# Mutating a nanobody against bacterial isoprenyl transferase

Target, isoprenyl transferase: MSKPILKHLGIIMDGNRRWAKKRGLPTLYGHKKGYDKVLKVGDWCLDRGIEVLTVWAFSTENWNRSKKEVGYLMNLLKKGLRNEIKSFHKKNVKVQILGRLSQLPQDLQKACQEVMELTKNNTRAILNIAINYGGQAEIIDAVNNIIKDKVKKVTPTVFQKYLYDPKMPLPDLIIRTSNEYRTSGFLLWEAPYSELYFCNNPWPAFSEKDLDTALADYQKRQRRFGGN

Starting nanobody, numbered sequentially along the chain: QVQLAESGGGLVQAGGSLRLSCAASGRTDSLTRMGWFRQAPGKERDFVAGINLRNGYTYYADSVKGRFTITRDNYKNTLYLQMDSLKPEDTAVYYCKGGEKIPFSIITTDVWGQGTLVTVSS

Backbone model:
């Protein structure tokens, strides 16, 4: 059997601002470092045969940050999608963008469309990037589309068809960095039974060792359940 | 509340095979994992094999790898343990265990079956 330790890893990338602040660096530099980390973690996941990686890059609640910070984040996402995500295409990785994409700046919407089209036929692994994503928003969007389609009875199977990615394997493990012990609605429908791992390090400091520690802990849980 | 009922234990000669069953009933949608543990006389319960019910991945103790196979029947909510190439040291009471996960938490609580005796004669 050549299955990896798990199929679908989710990561809530937290702590960019705190990482920069503790070092006397601009907050925006923390965001830059956090985005660079995604490429490294993507490679570490590919090396371990993980089939799906989902990262939360911008939440529906992040609009409440200053206009300067939001603008910087939008530009950083656009540049990342156009310049750095192409390396995943060369590695046969399919990139999907999840969230309320129509609310994004037009140039970022175009960048999202370009990377998804470029990588649509790739088969090695899937990178999901959640942009303007919220778990409650995903559920509400599904409900509104169900109403628009005039569906008369909703079962869990029917409801799943209206999620942003109806075919998404359920997340096996969700990691949140920077000592925040909650999921904040990340993959709210998909992940109620996912294992949770809370890492002390902020996202820019998240290491390959941190990843392996989380995966080892996940594996122990599969053998021990609650007790031993 | 989930309930587990094992069956299939018995007496078998060394080198033989046996198939254990564990039927799950009740509120089963909170079960995320199921598995088999065994307890030999005078020893603690040891992990034998497990399955993650959400992704289908299986896990085995080193002492049983290649000899035991865990499978499930989703429609019957039944877990199976196929035990091949049995050895006298496999003699134990075998327990089915279920892990019930509290949603959006790290908390898993255990539910156990009553156990079924497997005796492997030399």
């Amino acid at each position: 059997m050549s299955k990896p330790i798990l199929k679908h890893l989710g990561i809530i990338m937290d702590g960019n601002r705190r990482w920069a602040k503790k070092r006397g660096l601009p907050t925006l530099y923390g965001h830059k470092k956090g985005y660079d980390k995604v490429l490294k973690v993507g490679d570490w996941c590919l090396d371990r045969g993980i089939e799906v990686l989902t990262v939360w890059a911008f939440s529906t609640e992040n609009w409440n940050r200053s206009k300067k910070e939001v603008g910087y984040l939008m530009n950083l996402l656009k540049k990342g999608l156009r310049n750095e995500i192409k390396s995943f295409h060369k590695k046969n990785v399919k990139v999907q963008i999840l969230g309320r994409l129509s609310q994004l700046p037009q140039d970022l919407q175009k960048a999202c469309q370009e990377v998804m089209e470029l990588t649509k036929n790739n088969t090695r692994a899937i990178l999901n990037i959640a942009i303007n994503y919220g778990g409650q928003a995903e559920i509400i969007d599904a409900v509104n589309n169900i109403i628009k389609d005039k569906v008369k009875k909703v079962t869990p199977t029917v409801f799943q068809k209206y999620l942003y990615d109806p075919k998404m394997p359920l997340p096996d493990l969700i990691i949140r960095t920077s000592n925040e012990y909650r999921t904040s609605g990340f993959l709210l429908w998909e992940a109620p039974y996912s294992e949770l791992y809370f890492c002390n390090n902020p996202w820019p400091a998240f290491s390959e060792k941190d990843l392996d520690t989380a995966l080892a802990d996940y594996q122990k849980r599969q053998r021990r359940f609650g007790g031993n | 509340q989930v309930q587990l009922a094992e069956s299939g234990g018995g007496l078998v000669q060394a080198g033989g095979s046996l198939r254990l069953s564990c039927a799950a009933s009740g509120r089963t949608d909170s079960l995320t994992r199921m598995g088999w543990f065994r307890q030999a006389p005078g020893k603690e319960r040891d992990f034998v094999a497990g399955i993650n019910l959400r992704n289908g991945y299986t896990y085995y103790a080193d002492s049983v790898k290649g000899r035991f196979t865990i499978t499930r029947d989703n429609y019957k909510n039944t877990l199976y343990l196929q035990m091949d190439s049995l050895k006298p040291e496999d003699t134990a009471v075998y327990y089915c265990k279920g892990g019930e996960k509290i949603p959006f938490s790290i908390i898993t609580t255990d539910v156990w079956g009553q156990g079924t005796l497997v005796t492997v004669s030399s």

Every structure and binding outcome here is computed rather than measured.

## Design 1: Y57F, Y59R, K101I

Problem: Evaluate Y57F, Y59R and K101I against the starting nanobody, our first parent sequence: better binder, worse binder, or equivalent?

Solution: A far worse binder, by prediction. In the parent's CDR2, Y57 lies along target residues K3 to K7 and Y59 rests on target Q222. In CDR3, K101 contacts target Y193 and forms a salt bridge with target E195, which isoleucine cannot do. The mutant has no reliable pose, and no single mutation can be blamed.

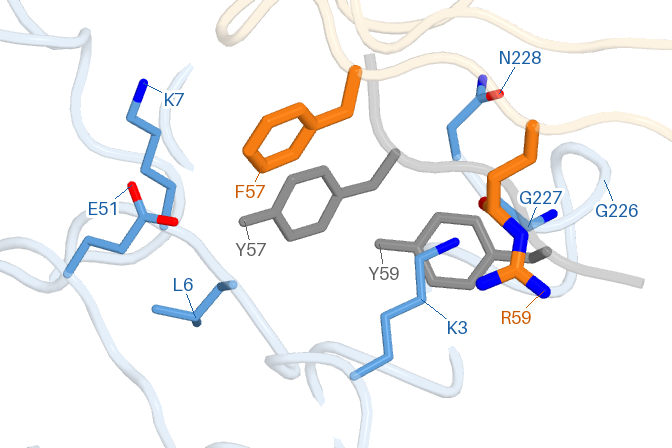
Y57F and Y59R, with old side chains in gray and new ones in orange, near target residues in blue, including K3, L6, K7 and E51. Only one of the repeated predictions is pictured each time, with dashes for its possible hydrogen bonds; the text follows the consensus of the predictions, so the two can differ.

## Design 2: Y59F, G98L, T108D

Problem: How do Y59F, G98L and T108D look for binding?

Solution: Poor; predicted binding deteriorates sharply. In the parent, Y59 meets target Q222, while CDR3's G98 grazes target F225 and T108 sits against target F225 and G226. The mutant cannot be placed confidently. Leucine may crowd the loop, or aspartate may be unwelcome beside an aromatic ring.

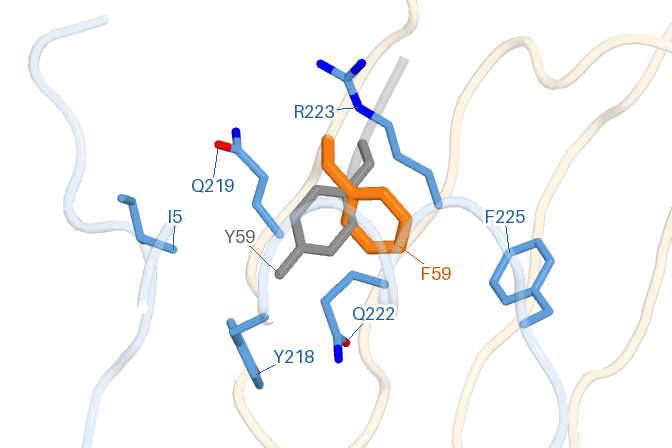
Y59F near target residues including Y218, Q222, R223 and F225.

## Design 3: I106N

Problem: Would I106N leave the nanobody binding any differently from the parent sequence?

Solution: Yes, more strongly, according to the prediction. CDR3's I106 simply leans on target L196. Asparagine keeps that contact and adds hydrogen bonds to the L196 backbone and to target R221. Its amide apparently satisfies polar groups that a hydrocarbon cannot. I106N joins the parent sequence.

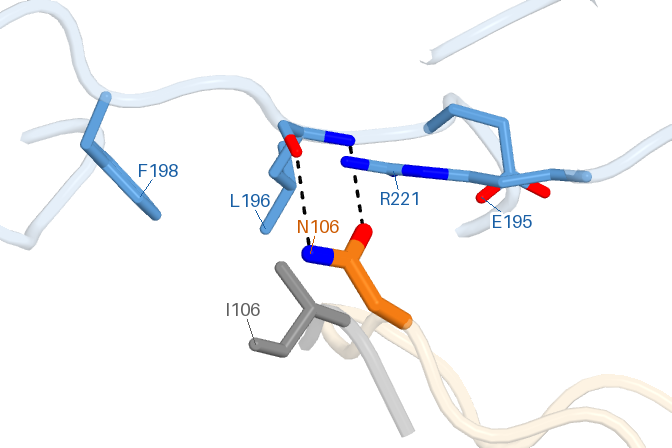
I106N beside target E195, L196, F198 and R221.

## Design 4: N55M, Y59Q, K101N

Problem: Estimate whether combining N55M, Y59Q and K101N improves, impairs, or maintains binding.

Solution: It is predicted to impair binding severely. In the parent, CDR2's N55 hydrogen-bonds to target D172, Y59 brushes target K3, and K101 pairs with target E195. Methionine lacks the amide and asparagine lacks the charge, so lost polar contacts are a plausible cause, though there is no dependable mutant pose to check.

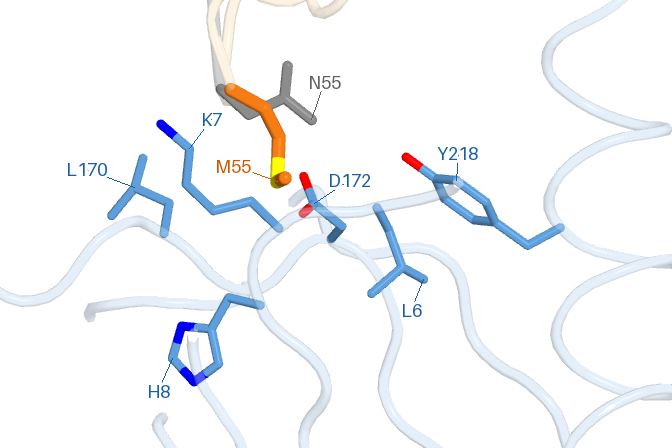
N55M, laid onto the parent's pose, near target residues including K7, L170 and D172.

## Design 5: P103T

Problem: Evaluate P103T: better binder, worse binder, or equivalent?

Solution: A worse binder, as modelled. CDR3's P103 rests on target Y193, and threonine contacts both P192 and Y193. Elsewhere, however, binder Y57 loses target K7, and binder T58 loses its backbone hydrogen bond to target K3. Proline's rigidity may help seat the whole nanobody.

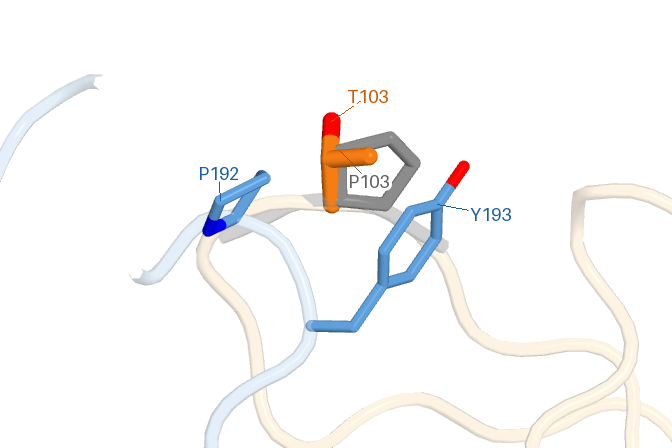
P103T beside target P192 and Y193.

## Design 6: D29F, G99Q, N106P

Problem: How do D29F, G99Q and N106P look for binding?

Solution: Poor; computed binding deteriorates. Position 29 in CDR1 only skims target Y193 before and after. In CDR3, Q99 meets target F225 more fully than glycine did, and K97 shifts its hydrogen bond from the backbone of target R224 to that of F225. P106 loses asparagine's bonds to target L196 and R221, the likeliest cause given design 3.

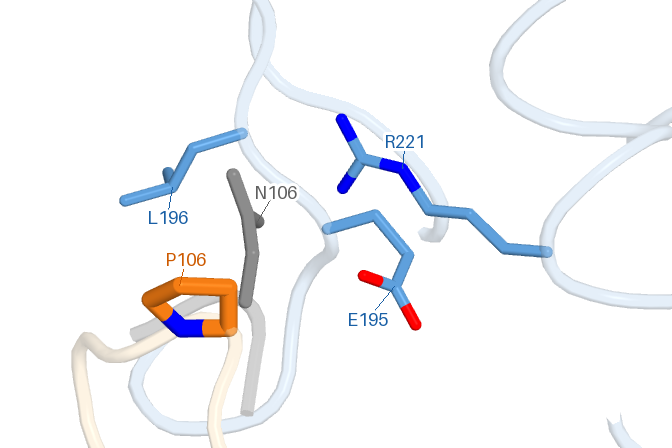
N106P beside target E195, L196 and R221.

## Design 7: T58W, G98F, F104M

Problem: Would T58W, G98F and F104M change how the nanobody binds?

Solution: Yes, it is expected to bind far more weakly. In the parent, T58 bonds through its backbone to target K3, and G98 grazes target F225. CDR3's F104 nestles against target L188 and P192, with a backbone-to-backbone hydrogen bond to P192. No trustworthy pose emerges for the mutant. Added bulk at 58 or 98 could be responsible, as could losing the ring at 104.

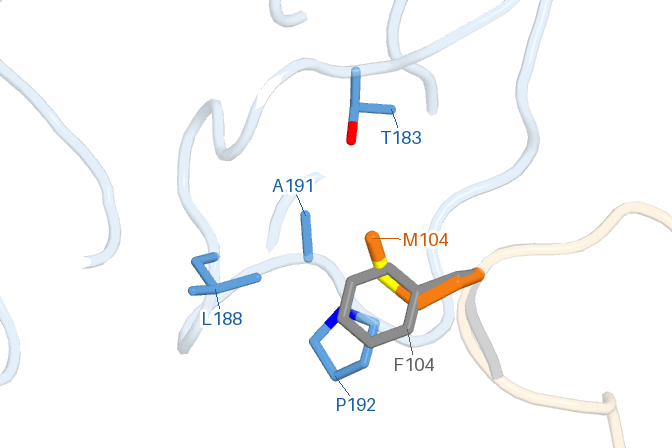
F104M among target T183, L188, A191 and P192.

## Design 8: D29F

Problem: Estimate whether D29F alone improves, impairs, or maintains binding.

Solution: It likely maintains binding, by prediction. Phenylalanine settles against target Y193, which aspartate hardly reached. Binder R54 also gains contact with target L170, and binder D110 forms a salt bridge with target R224. These gains do not explain the unchanged result, and the parent keeps D29.

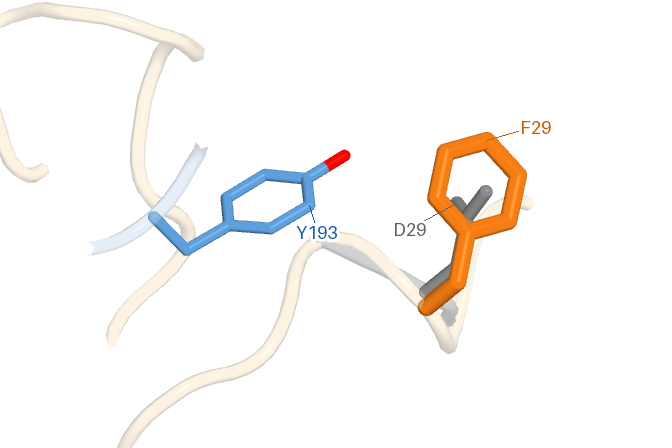
D29F beside target Y193.

## Design 9: Y57E

Problem: Evaluate Y57E: better binder, worse binder, or equivalent?

Solution: A far worse binder is predicted. The parent's Y57 lies against target P4, L6 and K7, whereas the mutant has no reliable pose. This patch seems to need a broad ring against its hydrocarbon surfaces, and a negative charge is no substitute despite the nearby lysines.

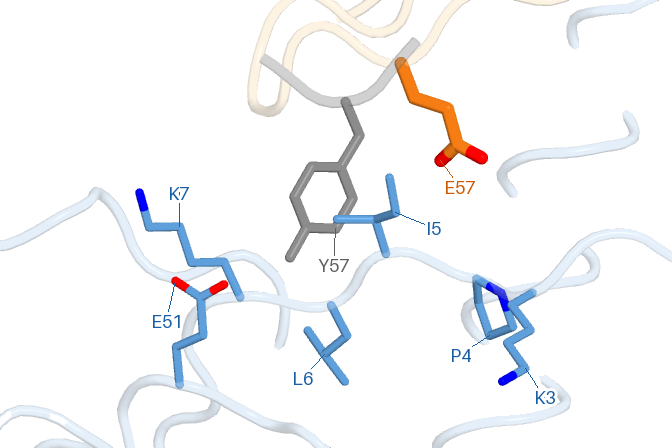
Y57E near target residues K3 to K7 and E51.

## Design 10: L53A, G99R, S105T

Problem: How do L53A, G99R and S105T look for binding?

Solution: Very promising: predicted binding improves greatly. R99 lies against target F225, which glycine only grazed. Position 53 in CDR2 still makes no lasting contact, and 105 in CDR3 still just brushes target S194 and L196. Binder F47 gains target G227, binder T32 loses target Y193, and binder K97 moves its hydrogen bond from the target's R224 backbone to F225's.

Arginine's flat, charged tip suits aromatic rings, making G99R a tempting explanation, but the other mutations could help by shaping the loops. All three join the parent sequence.

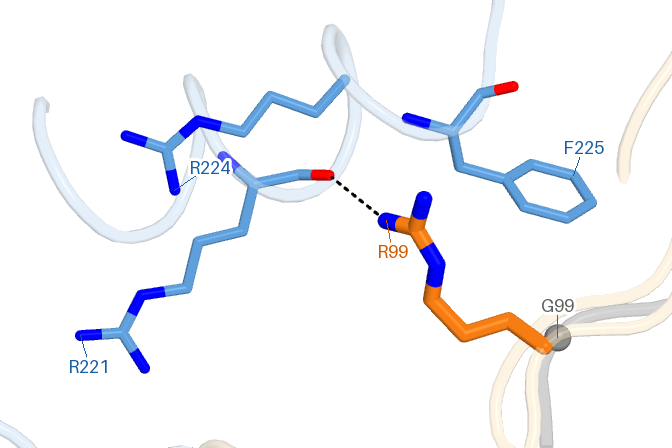
G99R beside target R221, R224 and F225.

## Design 11: R33L

Problem: Would R33L leave the nanobody binding any differently from the new parent sequence?

Solution: No, essentially no differently, as computed. CDR1's R33 hydrogen-bonds to target Q222 and rests on target F225; leucine touches both without the bond. Binder F37 gains target G226 and binder Y57 bonds to target E51, while binder F47 and Y59 lose target G227 and Q222, respectively. These changes may cancel out, and the parent keeps R33.

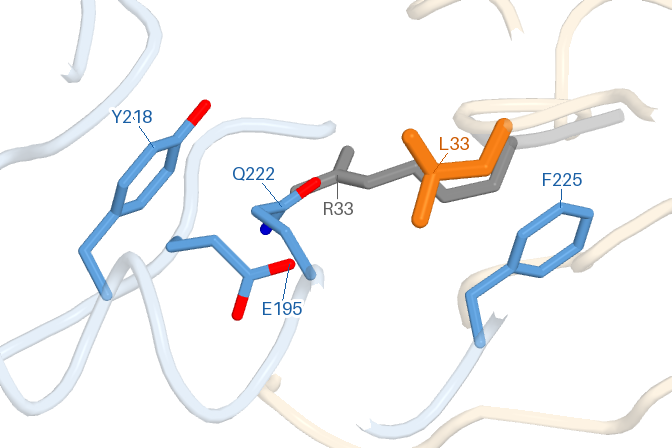
R33L near target E195, Y218, Q222 and F225.

## Design 12: D29E, R33L, I102V

Problem: Estimate whether combining D29E, R33L and I102V improves, impairs, or maintains binding.

Solution: It is expected to maintain binding. E29 contacts target Y193 as aspartate now does, and the exchanges of design 11 recur. CDR3's V102 skims target P192, where isoleucine had no lasting contact, and binder K101 gains packing against target E195. The additions seem too modest to matter, so the parent stands.

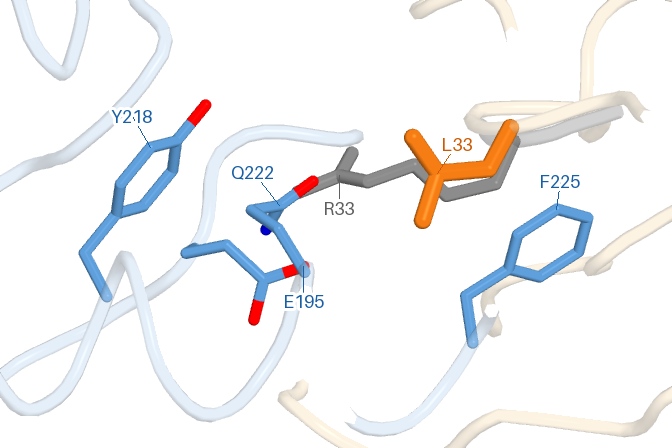
R33L in this combination, with target E195, Y218, Q222 and F225.

## Design 13: D29F, P103A, N106I

Problem: Evaluate D29F, P103A and N106I: better binder, worse binder, or equivalent?

Solution: A far worse binder, as modelled. F29 retains target Y193, and A103 retains target P192 and Y193. I106 still touches target L196 but forfeits the hydrogen bonds to its backbone and to target R221. Binder K101 gains packing on target S194 and E195, while binder N55 and Y59 lose theirs on target D172 and Q222. Reversing design 3 probably hurts, and removing the proline may add to the cost.

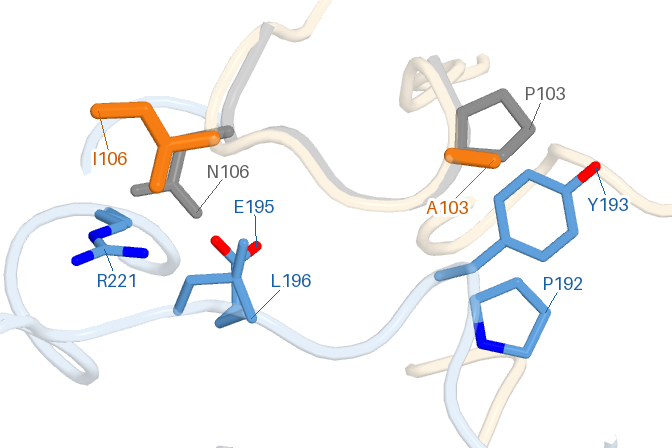
N106I and P103A near target P192, Y193, E195, L196 and R221.

## Design 14: I102V

Problem: How does I102V alone look for binding?

Solution: Unremarkable, with predicted binding unchanged. Neither side chain holds a stable contact with the target, so trimming one carbon presumably matters little. The parent keeps I102.

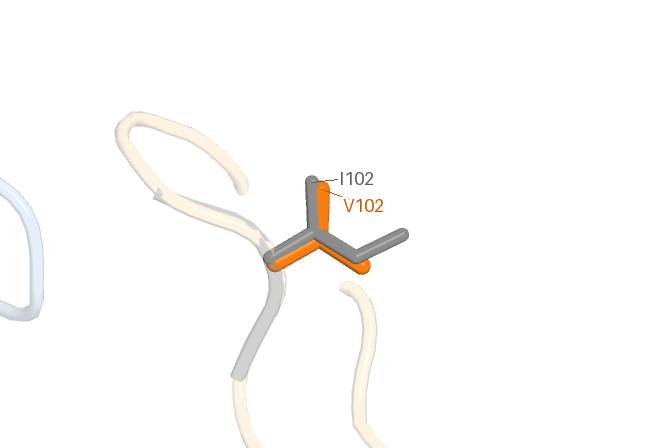
I102V, with no target residue close enough to be drawn.

## The nanobody with L53A, G99R, S105T and I106N

The best sequence overall is design 10: QVQLAESGGGLVQAGGSLRLSCAASGRTDSLTRMGWFRQAPGKERDFVAGINARNGYTYYADSVKGRFTITRDNYKNTLYLQMDSLKPEDTAVYYCKGREKIPFTNITTDVWGQGTLVTVSS

It is predicted to bind far better than the starting nanobody, with moderate confidence in the modelled interface.

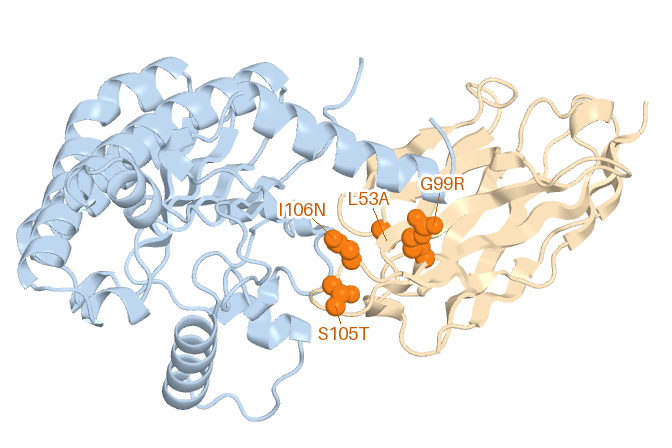
The whole complex, with the target in pale blue, the nanobody in pale orange, and the side chains of L53A, G99R, S105T and I106N as orange spheres.

## What this target wants from a binder

The predictions most clearly favor three binder residues, each tested by a single mutation: an asparagine at 106 to hydrogen-bond with target L196 and R221, a tyrosine at 57 against target P4, L6 and K7, and a proline at 103 beside target P192 and Y193. They also favor A53, R99 and T105 as a set, with the arginine on target F225.

Less certainly, they favor keeping the binder's N55 amide at target D172, its K101 charge at target E195, its F104 ring at target L188 and P192, and its Y59 and small G98. These were changed only in combinations, all of which fared far worse. Binder positions 29, 33 and 102 tolerate the substitutions tried.

The predictions argue against glutamate at 57, a nonpolar residue at 106 and replacing the proline at 103. They also caution that extra contacts alone need not improve a design.